The target is a thioredoxin family protein from a Myxococcales bacterium. Its site combines a largely nonpolar helical patch, a neighbouring strand and several charged side chains. The binder is a nanobody.

Target sequence: MRVTMVKKRLLSGEECPKCIEATAFLDGKGVLGRIDEVVWFDERTPGGGPGGALAEAHGMTRAPFFLVDRQGRVEAFDSVMRVYKLL

Starting nanobody: EVQLVESGGGLVRAGGSLRLSCAASLRPDLSASATMGWFRQDPGKEREFVAAIRWWNGSTSYPDSVKGRFTISKDNARNAVYLQMNNLKPEDTAVYYCAVKNSFSLRPEGYDYWGQGTQVTVSS

The two are predicted to dock like this:
Amino acid sequence: MRVTMVKKRLLSGEECPKCIEATAFLDGKGVLGRIDEVVWFDERTPGGGPGGALAEAHGMTRAPFFLVDRQGRVEAFDSVMRVYKLL
Amino acid sequence: EVQLVESGGGLVRAGGSLRLSCAASLRPDLSASATMGWFRQDPGKEREFVAAIRWWNGSTSYPDSVKGRFTISKDNARNAVYLQMNNLKPEDTAVYYCAVKNSFSLRPEGYDYWGQGTQVTVSS
Repeated sequence: MRVTMVKKRLLSGEECPKCIEATAFLDGKGVLGRIDEVVWFDERTPGGGPGGALAEAHGMTRAPFFLVDRQGRVEAFDSVMRVYKLL
Repeated sequence: EVQLVESGGGLVRAGGSLRLSCAASLRPDLSASATMGWFRQDPGKEREFVAAIRWWNGSTSYPDSVKGRFTISKDNARNAVYLQMNNLKPEDTAVYYCAVKNSFSLRPEGYDYWGQGTQVTVSS
């Protein structure tokens, strides 16, 4: 199982508050190390950069979101609580 | 983009110590969600994982070959990591590389950005 977390960077250059909250939640649960990759949706980049491409490919409209690859099947989650059940 | 510059390598006798430094010019998002590591490599051999530190909470990981002898640490203000290497052995001789990835995982895979390396030579 491979887990990608897509986070948003605001126009200010700061990390989105909801992304900070989700990271802290996973850390408090002792599962932060289960996040294999972080990819950024960067509001300063046209189309959001690599995170924007992932958001479009998976129909995601909010950050953070998570892509969970289980044996080649990729599911997207926009809820840290739902992804936590798999971690 | 990320630039990593290692320093502190050199020649040391077996049983001695060295401290390696790695200065990183990281974007803020890389430092917040980054894991930094040290790797080493002899010519013609595969790169070997040596240590990792998760920036968010300071968690560390080491292989058995260096556990208890090597310590990775970080300095948030300087965007730097260090590798304290104690009780050095001739088999620790290698080029040491600093690396960073956008990941919270301490496993040795997935590093995207690499320094140019610093030579450590341990003589008997």

Numbering runs sequentially along each chain, without an antibody scheme. All structures and outcomes here are computed, and nothing was measured in the laboratory.

At the start, the nanobody's CDR1 loop reaches target K7, R9, V38 and W40. CDR2 lies against helical residues from I20 to L32, while CDR3 follows I35, D36 and V38. Each trial makes changes to the baseline, the best design so far, and every change is in the binder.

Q: Trial 1 makes W56F/S103V in CDR2 and CDR3. What happens?

A: A large predicted loss, with no reliable placement on the target. W56 rests on target I20, T23, A24, D27 and L32 and hydrogen-bonds to D27, which a phenylalanine ring cannot do. Valine also lacks the hydroxyl of S103, which bonds to the backbone of target I35 and D36. Either change could be responsible.

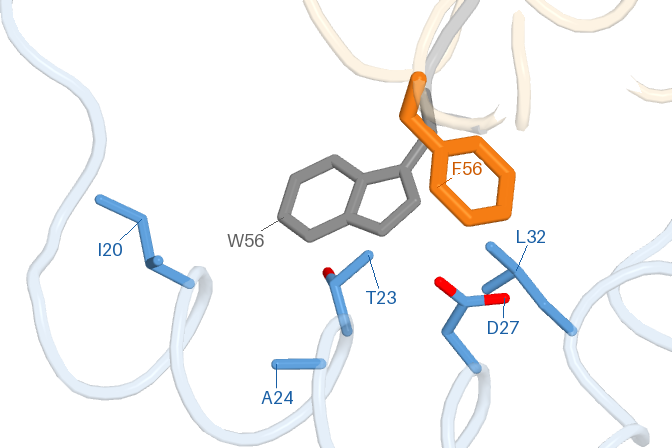
W56F is overlaid on the earlier pose, with the old side chain gray, the new one orange and target I20, T23, A24, D27 and L32 blue. In every panel, a dashed line is a polar contact in that particular model; the text counts only contacts that most of the models share.

Q: How does N102F/F104A, within CDR3, fare in trial 2?

A: The predicted loss is large, and the pose becomes uncertain. Baseline F104 touches target K7, T23, L32, I35 and V38, a surface that alanine is probably too small to cover. The ring added at 102 may also disturb that residue's backbone hydrogen bond with target V38.

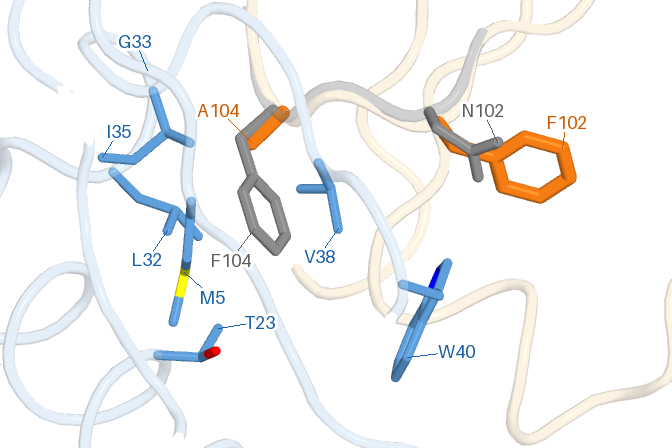
N102F/F104A is overlaid on the earlier pose near target T23, L32, I35 and V38.

Q: Trial 3 tries R54Q/S103G, in CDR2 and CDR3. What is the result?

A: A predicted gain, so both changes enter the baseline. R54 packed against target L32, whereas Q54 only grazes L32 and G33. G103 gives up serine's hydrogen bonds and lightly brushes target I35 through V38. These thinner contacts do not explain the gain, though glycine may let CDR3 settle more easily beside the strand.

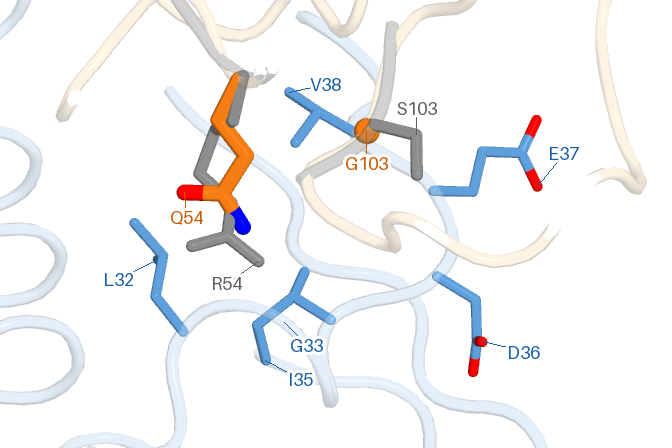
R54Q/S103G is shown with target L32, G33 and I35 through V38.

Q: What follows from S33Y/S105P, in CDR1 and CDR3, in trial 4?

A: They bring a large predicted loss and no dependable pose. Binder S33 hydrogen-bonds to target K7 and sits against V38, where tyrosine may be too bulky. S105 makes a backbone hydrogen bond with target I35, and proline has no backbone NH to offer.

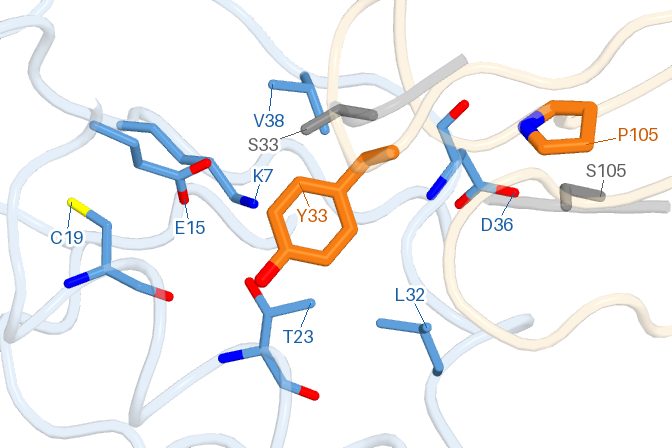
S33Y/S105P is overlaid on the earlier pose near target K7, E15, D36 and V38.

Q: Trial 5 makes F104R/S105T. How does it compare?

A: It is a large predicted loss, with the binder's position unresolved. Arginine puts a charge where F104 meets the mostly nonpolar target T23, L32, I35 and V38, a likely mismatch. Threonine's branch could also strain the backbone pairing of 105 with I35.

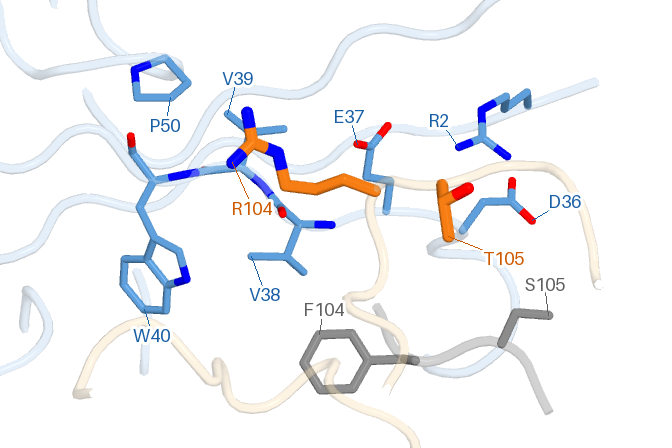
F104R/S105T is overlaid on the earlier pose near target D36, E37 and V38.

Q: What does P28L/D29N do to CDR1 in trial 6?

A: The outcome is a large predicted loss without a trustworthy pose. Neither residue holds a steady contact in this baseline, so contacts leave the result unexplained. Proline may shape the loop, and aspartate's charge may suit nearby target R9, its salt-bridge partner in the starting design.

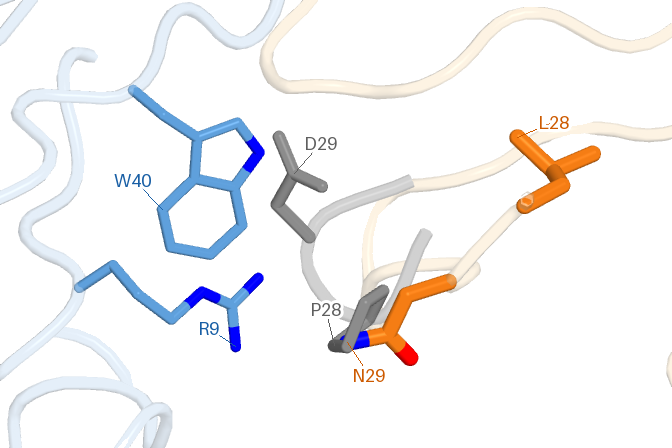
P28L/D29N is overlaid on the earlier pose beside target R9 and W40.

Q: In trial 7, what comes of G103P/S105T?

A: A large predicted loss, and no settled complex. G103 skims target I35 through V38, between binder residues whose backbones bond to that stretch. Proline's rigid ring could upset this arrangement, but S105T is present again and may share the blame.

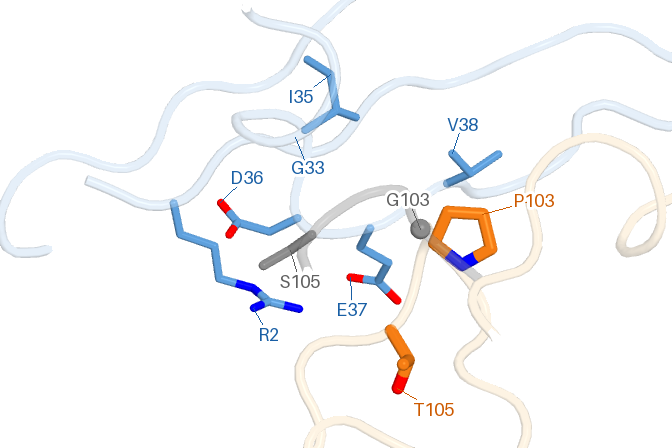
G103P/S105T is overlaid on the earlier pose along target I35 through V38.

Q: Trial 8 pairs D29Q/S33Y. Where does that leave the design?

A: At a large predicted loss, with an uncertain pose. Glutamine removes the charge of D29, which has no steady partner here. Tyrosine again replaces the compact serine beside target K7 and V38, consistent with crowding but not proof of it.

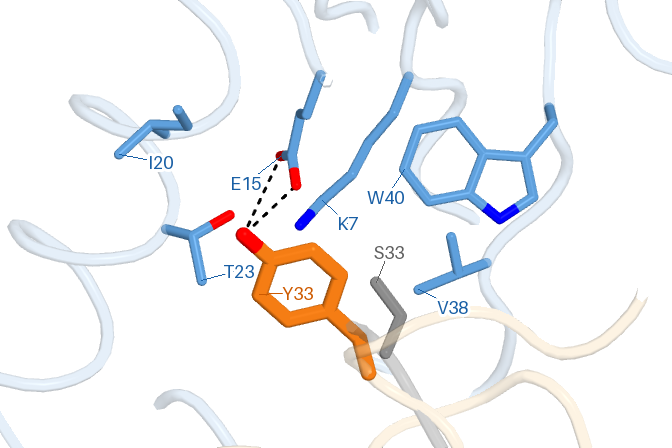
S33Y is shown with target K7, E15, V38 and W40.

Q: What is the effect of S33R/N102V in trial 9?

A: The pair gives a large predicted loss and cannot be placed reliably. Arginine brings bulk and positive charge to a position that hydrogen-bonds with target K7, itself positive. Branched valine may also alter how the backbone at 102 meets target V38.

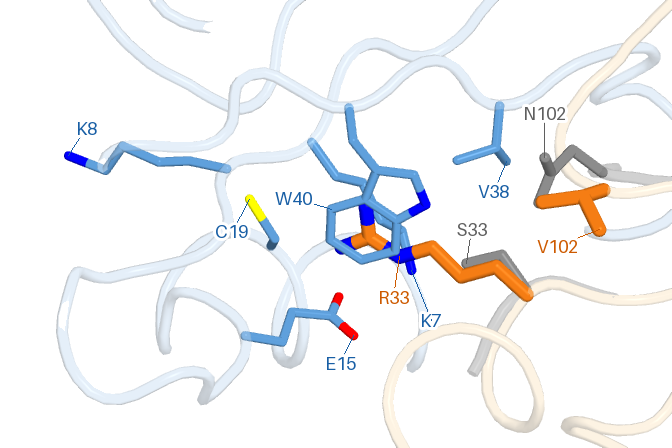
S33R/N102V is overlaid on the earlier pose near target K7, E15 and V38.

Q: Trial 10 tests D29Y/N102R. What happens?

A: A large predicted loss follows, with no firm pose. Both changes add bulk and make the binder more positive, which may be unwelcome near target K7 and R9. N102 bonds to target V38 through its backbone and D29 lacks a steady contact, so no lost side-chain bond explains it.

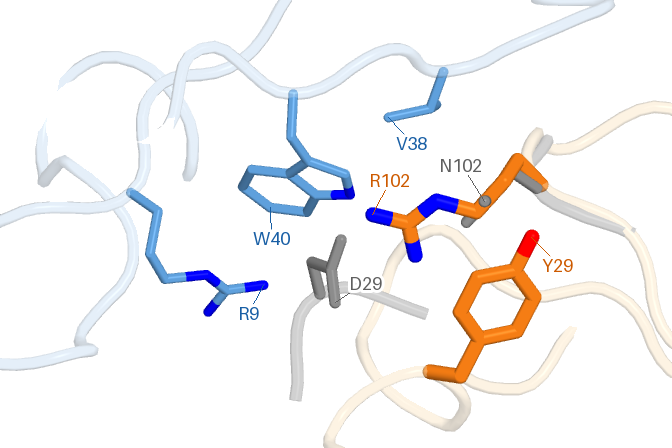
D29Y/N102R is overlaid on the earlier pose beside target R9, V38 and W40.

Q: How does trial 11, P28D/Q54H, turn out?

A: As a large predicted loss. P28 had no steady contact, while D28 packs on target R9 and forms salt bridges with R9 and R44. H54 just grazes target G33, dropping glutamine's light touch on L32. The contacts do not account for so large a loss; perhaps removing proline costs more in loop shape than the salt bridges return.

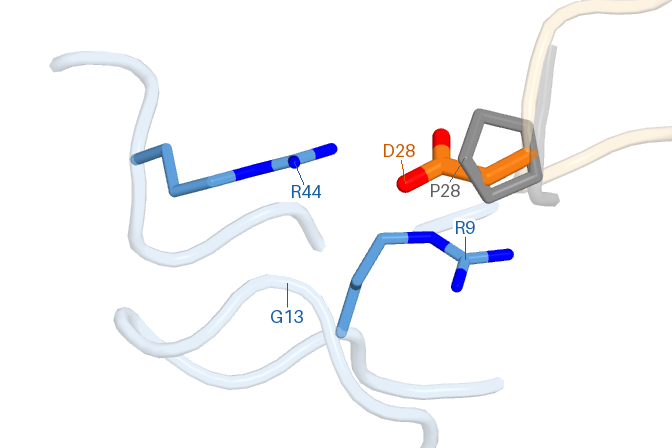
P28D is shown with target R9, G13 and R44.

Q: And D29S/S105G, in trial 12?

A: This is a large predicted loss, leaving the pose in doubt. Serine removes the charge at 29, where no steady contact was present. Glycine can still form the backbone bond that S105 makes with target I35, but its flexibility may make that geometry harder to hold.

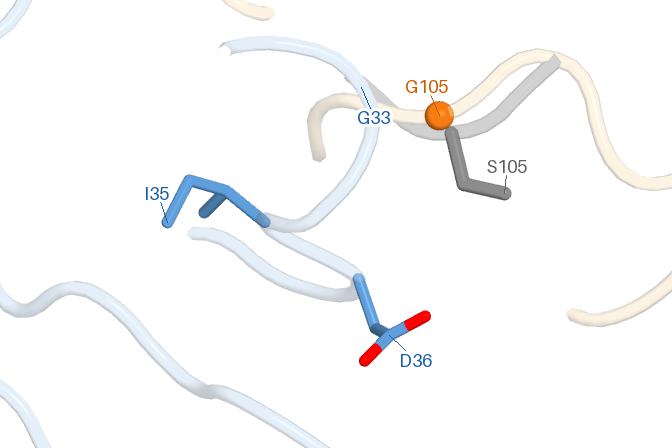
S105G is overlaid on the earlier pose beside target G33, I35 and D36.

Q: Trial 13 makes N57A/N102T, in CDR2 and CDR3. What results?

A: A large predicted loss, with no convincing placement. N57 packs against target D27 and hydrogen-bonds to it, and alanine has no polar group to continue that bond. Threonine adds a branch beside the backbone link from 102 to target V38, which may also matter.

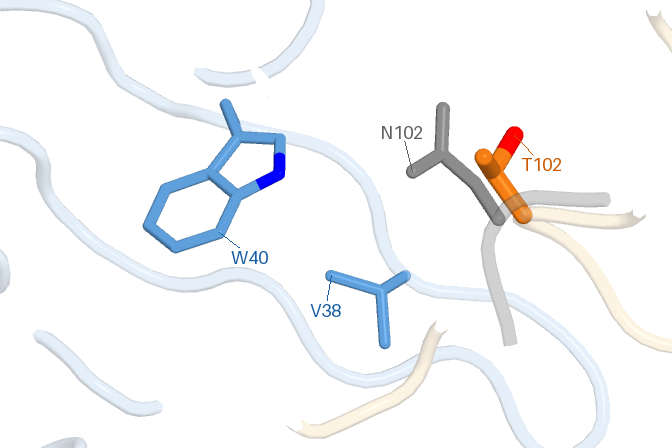
N102T is overlaid on the earlier pose beside target V38 and W40.

Q: What does A32S/S105N, in CDR1 and CDR3, bring in trial 14?

A: It brings a predicted gain and becomes the baseline. Binder A32 had no steady contact, but S32 hydrogen-bonds to target E15. N105 keeps the backbone bond with target I35 and adds a hydrogen bond to D36, while W56 regains packing on target I20. Both small polar side chains plausibly help by reaching acidic partners, though their shares cannot be separated.

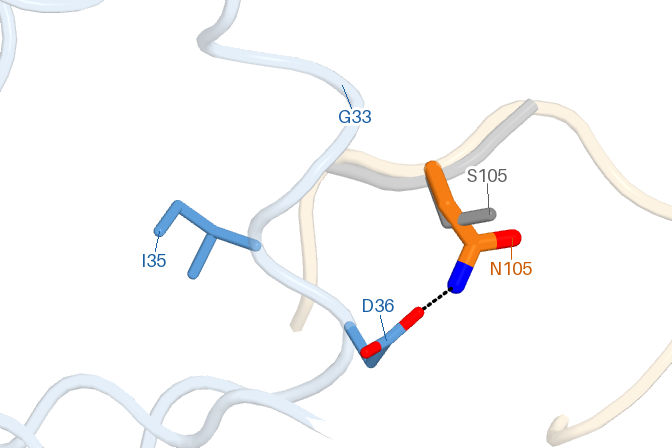
S105N is shown with target G33, I35 and D36.

Q: Trial 15 introduces S32P/F104D. How does it fare?

A: The predicted loss is large, and no clear pose remains. Proline removes the hydroxyl that reaches target E15. Aspartate replaces the ring on target T23, L32, I35 and V38 with a short charged group, probably costly to bury there.

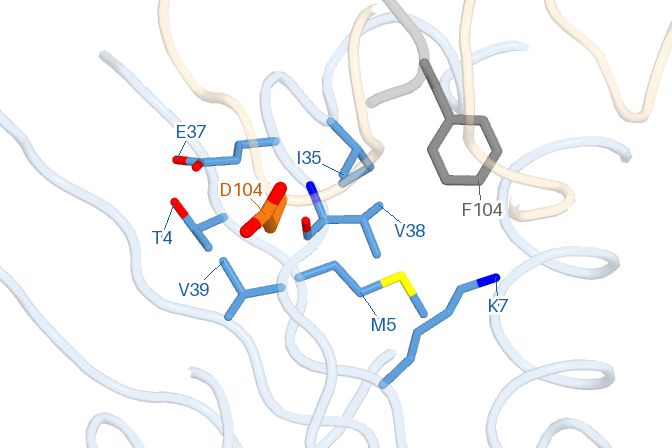
F104D is overlaid on the earlier pose near target K7, I35, E37 and V38.

Q: What about F104I/R107G, both in CDR3, in trial 16?

A: A large predicted loss, with the complex poorly defined. Isoleucine is nonpolar but may not fill the space of the flat F104 ring against target L32, I35 and V38. Glycine also removes the salt bridge from R107 to target D36.

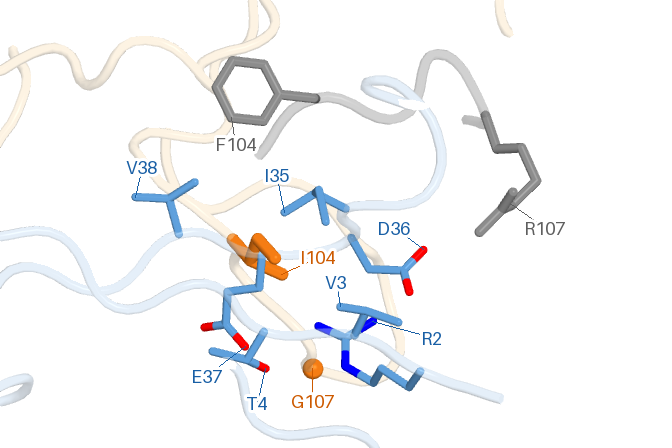
F104I/R107G is overlaid on the earlier pose along target I35 through V38.

Q: Trial 17 combines S32K/F104I. What is the outcome?

A: It too gives a large predicted loss and an unreliable pose. Lysine could in principle pair with target E15, but may be too long for the place serine occupies. R107 is intact this time, which strengthens the suspicion that isoleucine fits 104 poorly without isolating it.

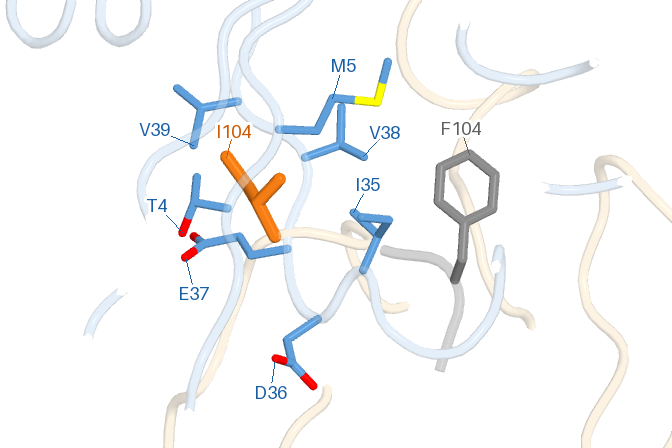
F104I is overlaid on the earlier pose near target I35, E37 and V38.

Q: What happens with S31R/Q54R, in CDR1 and CDR2, in trial 18?

A: A predicted gain, and both changes are kept. Position 31 has no steady contact before or after. Q54 packs on target L32 in this baseline, and the restored arginine does the same. The contacts do not explain the gain, although added positive charge might suit the site's acidic residues.

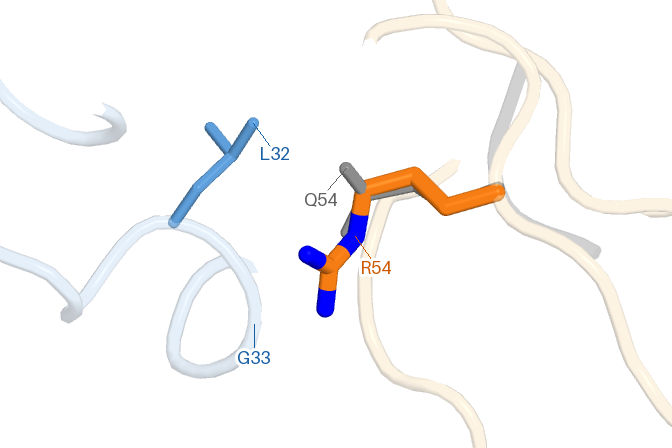
Q54R is shown beside target L32 and G33.

That design is the best overall, a large predicted gain over the start, with a confidently modelled interface. It carries S31R/A32S/S103G/S105N, and position 54 is arginine again.

Final nanobody: EVQLVESGGGLVRAGGSLRLSCAASLRPDLRSSATMGWFRQDPGKEREFVAAIRWWNGSTSYPDSVKGRFTISKDNARNAVYLQMNNLKPEDTAVYYCAVKNGFNLRPEGYDYWGQGTQVTVSS

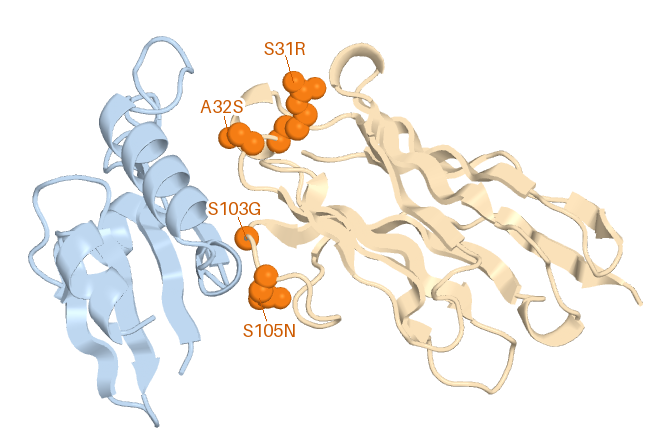
The final complex shows the target in pale blue, the binder in pale orange and side chains that differ from the start as orange spheres.

Because changes came in pairs, the lessons for single positions are inferences. The predictions favor aromatic cover for the target's nonpolar patch: binder W56 on T23, A24 and L32, and binder F104 on T23, L32, I35 and V38. They also favor a CDR3 whose backbone bonds to target V38 and I35, with asparagine at 102 and 105 and glycine at 103.

Around this core, the favored side chains match the target's charged groups. Binder W56 and N57 hydrogen-bond to target D27, N105 and R107 engage D36, and small serines at 32 and 33 reach E15 and K7. Binder D29 forms a salt bridge with target R9 in the final model, although it also lies near the like-charged target D42, just as binder R27 lies near target R9 and R44.

The predictions argue against replacing either aromatic residue, putting bulk at 33, adding proline or branched side chains at 102 through 105 where tried, and giving up P28 or D29. An extra salt bridge is no guarantee of a predicted gain.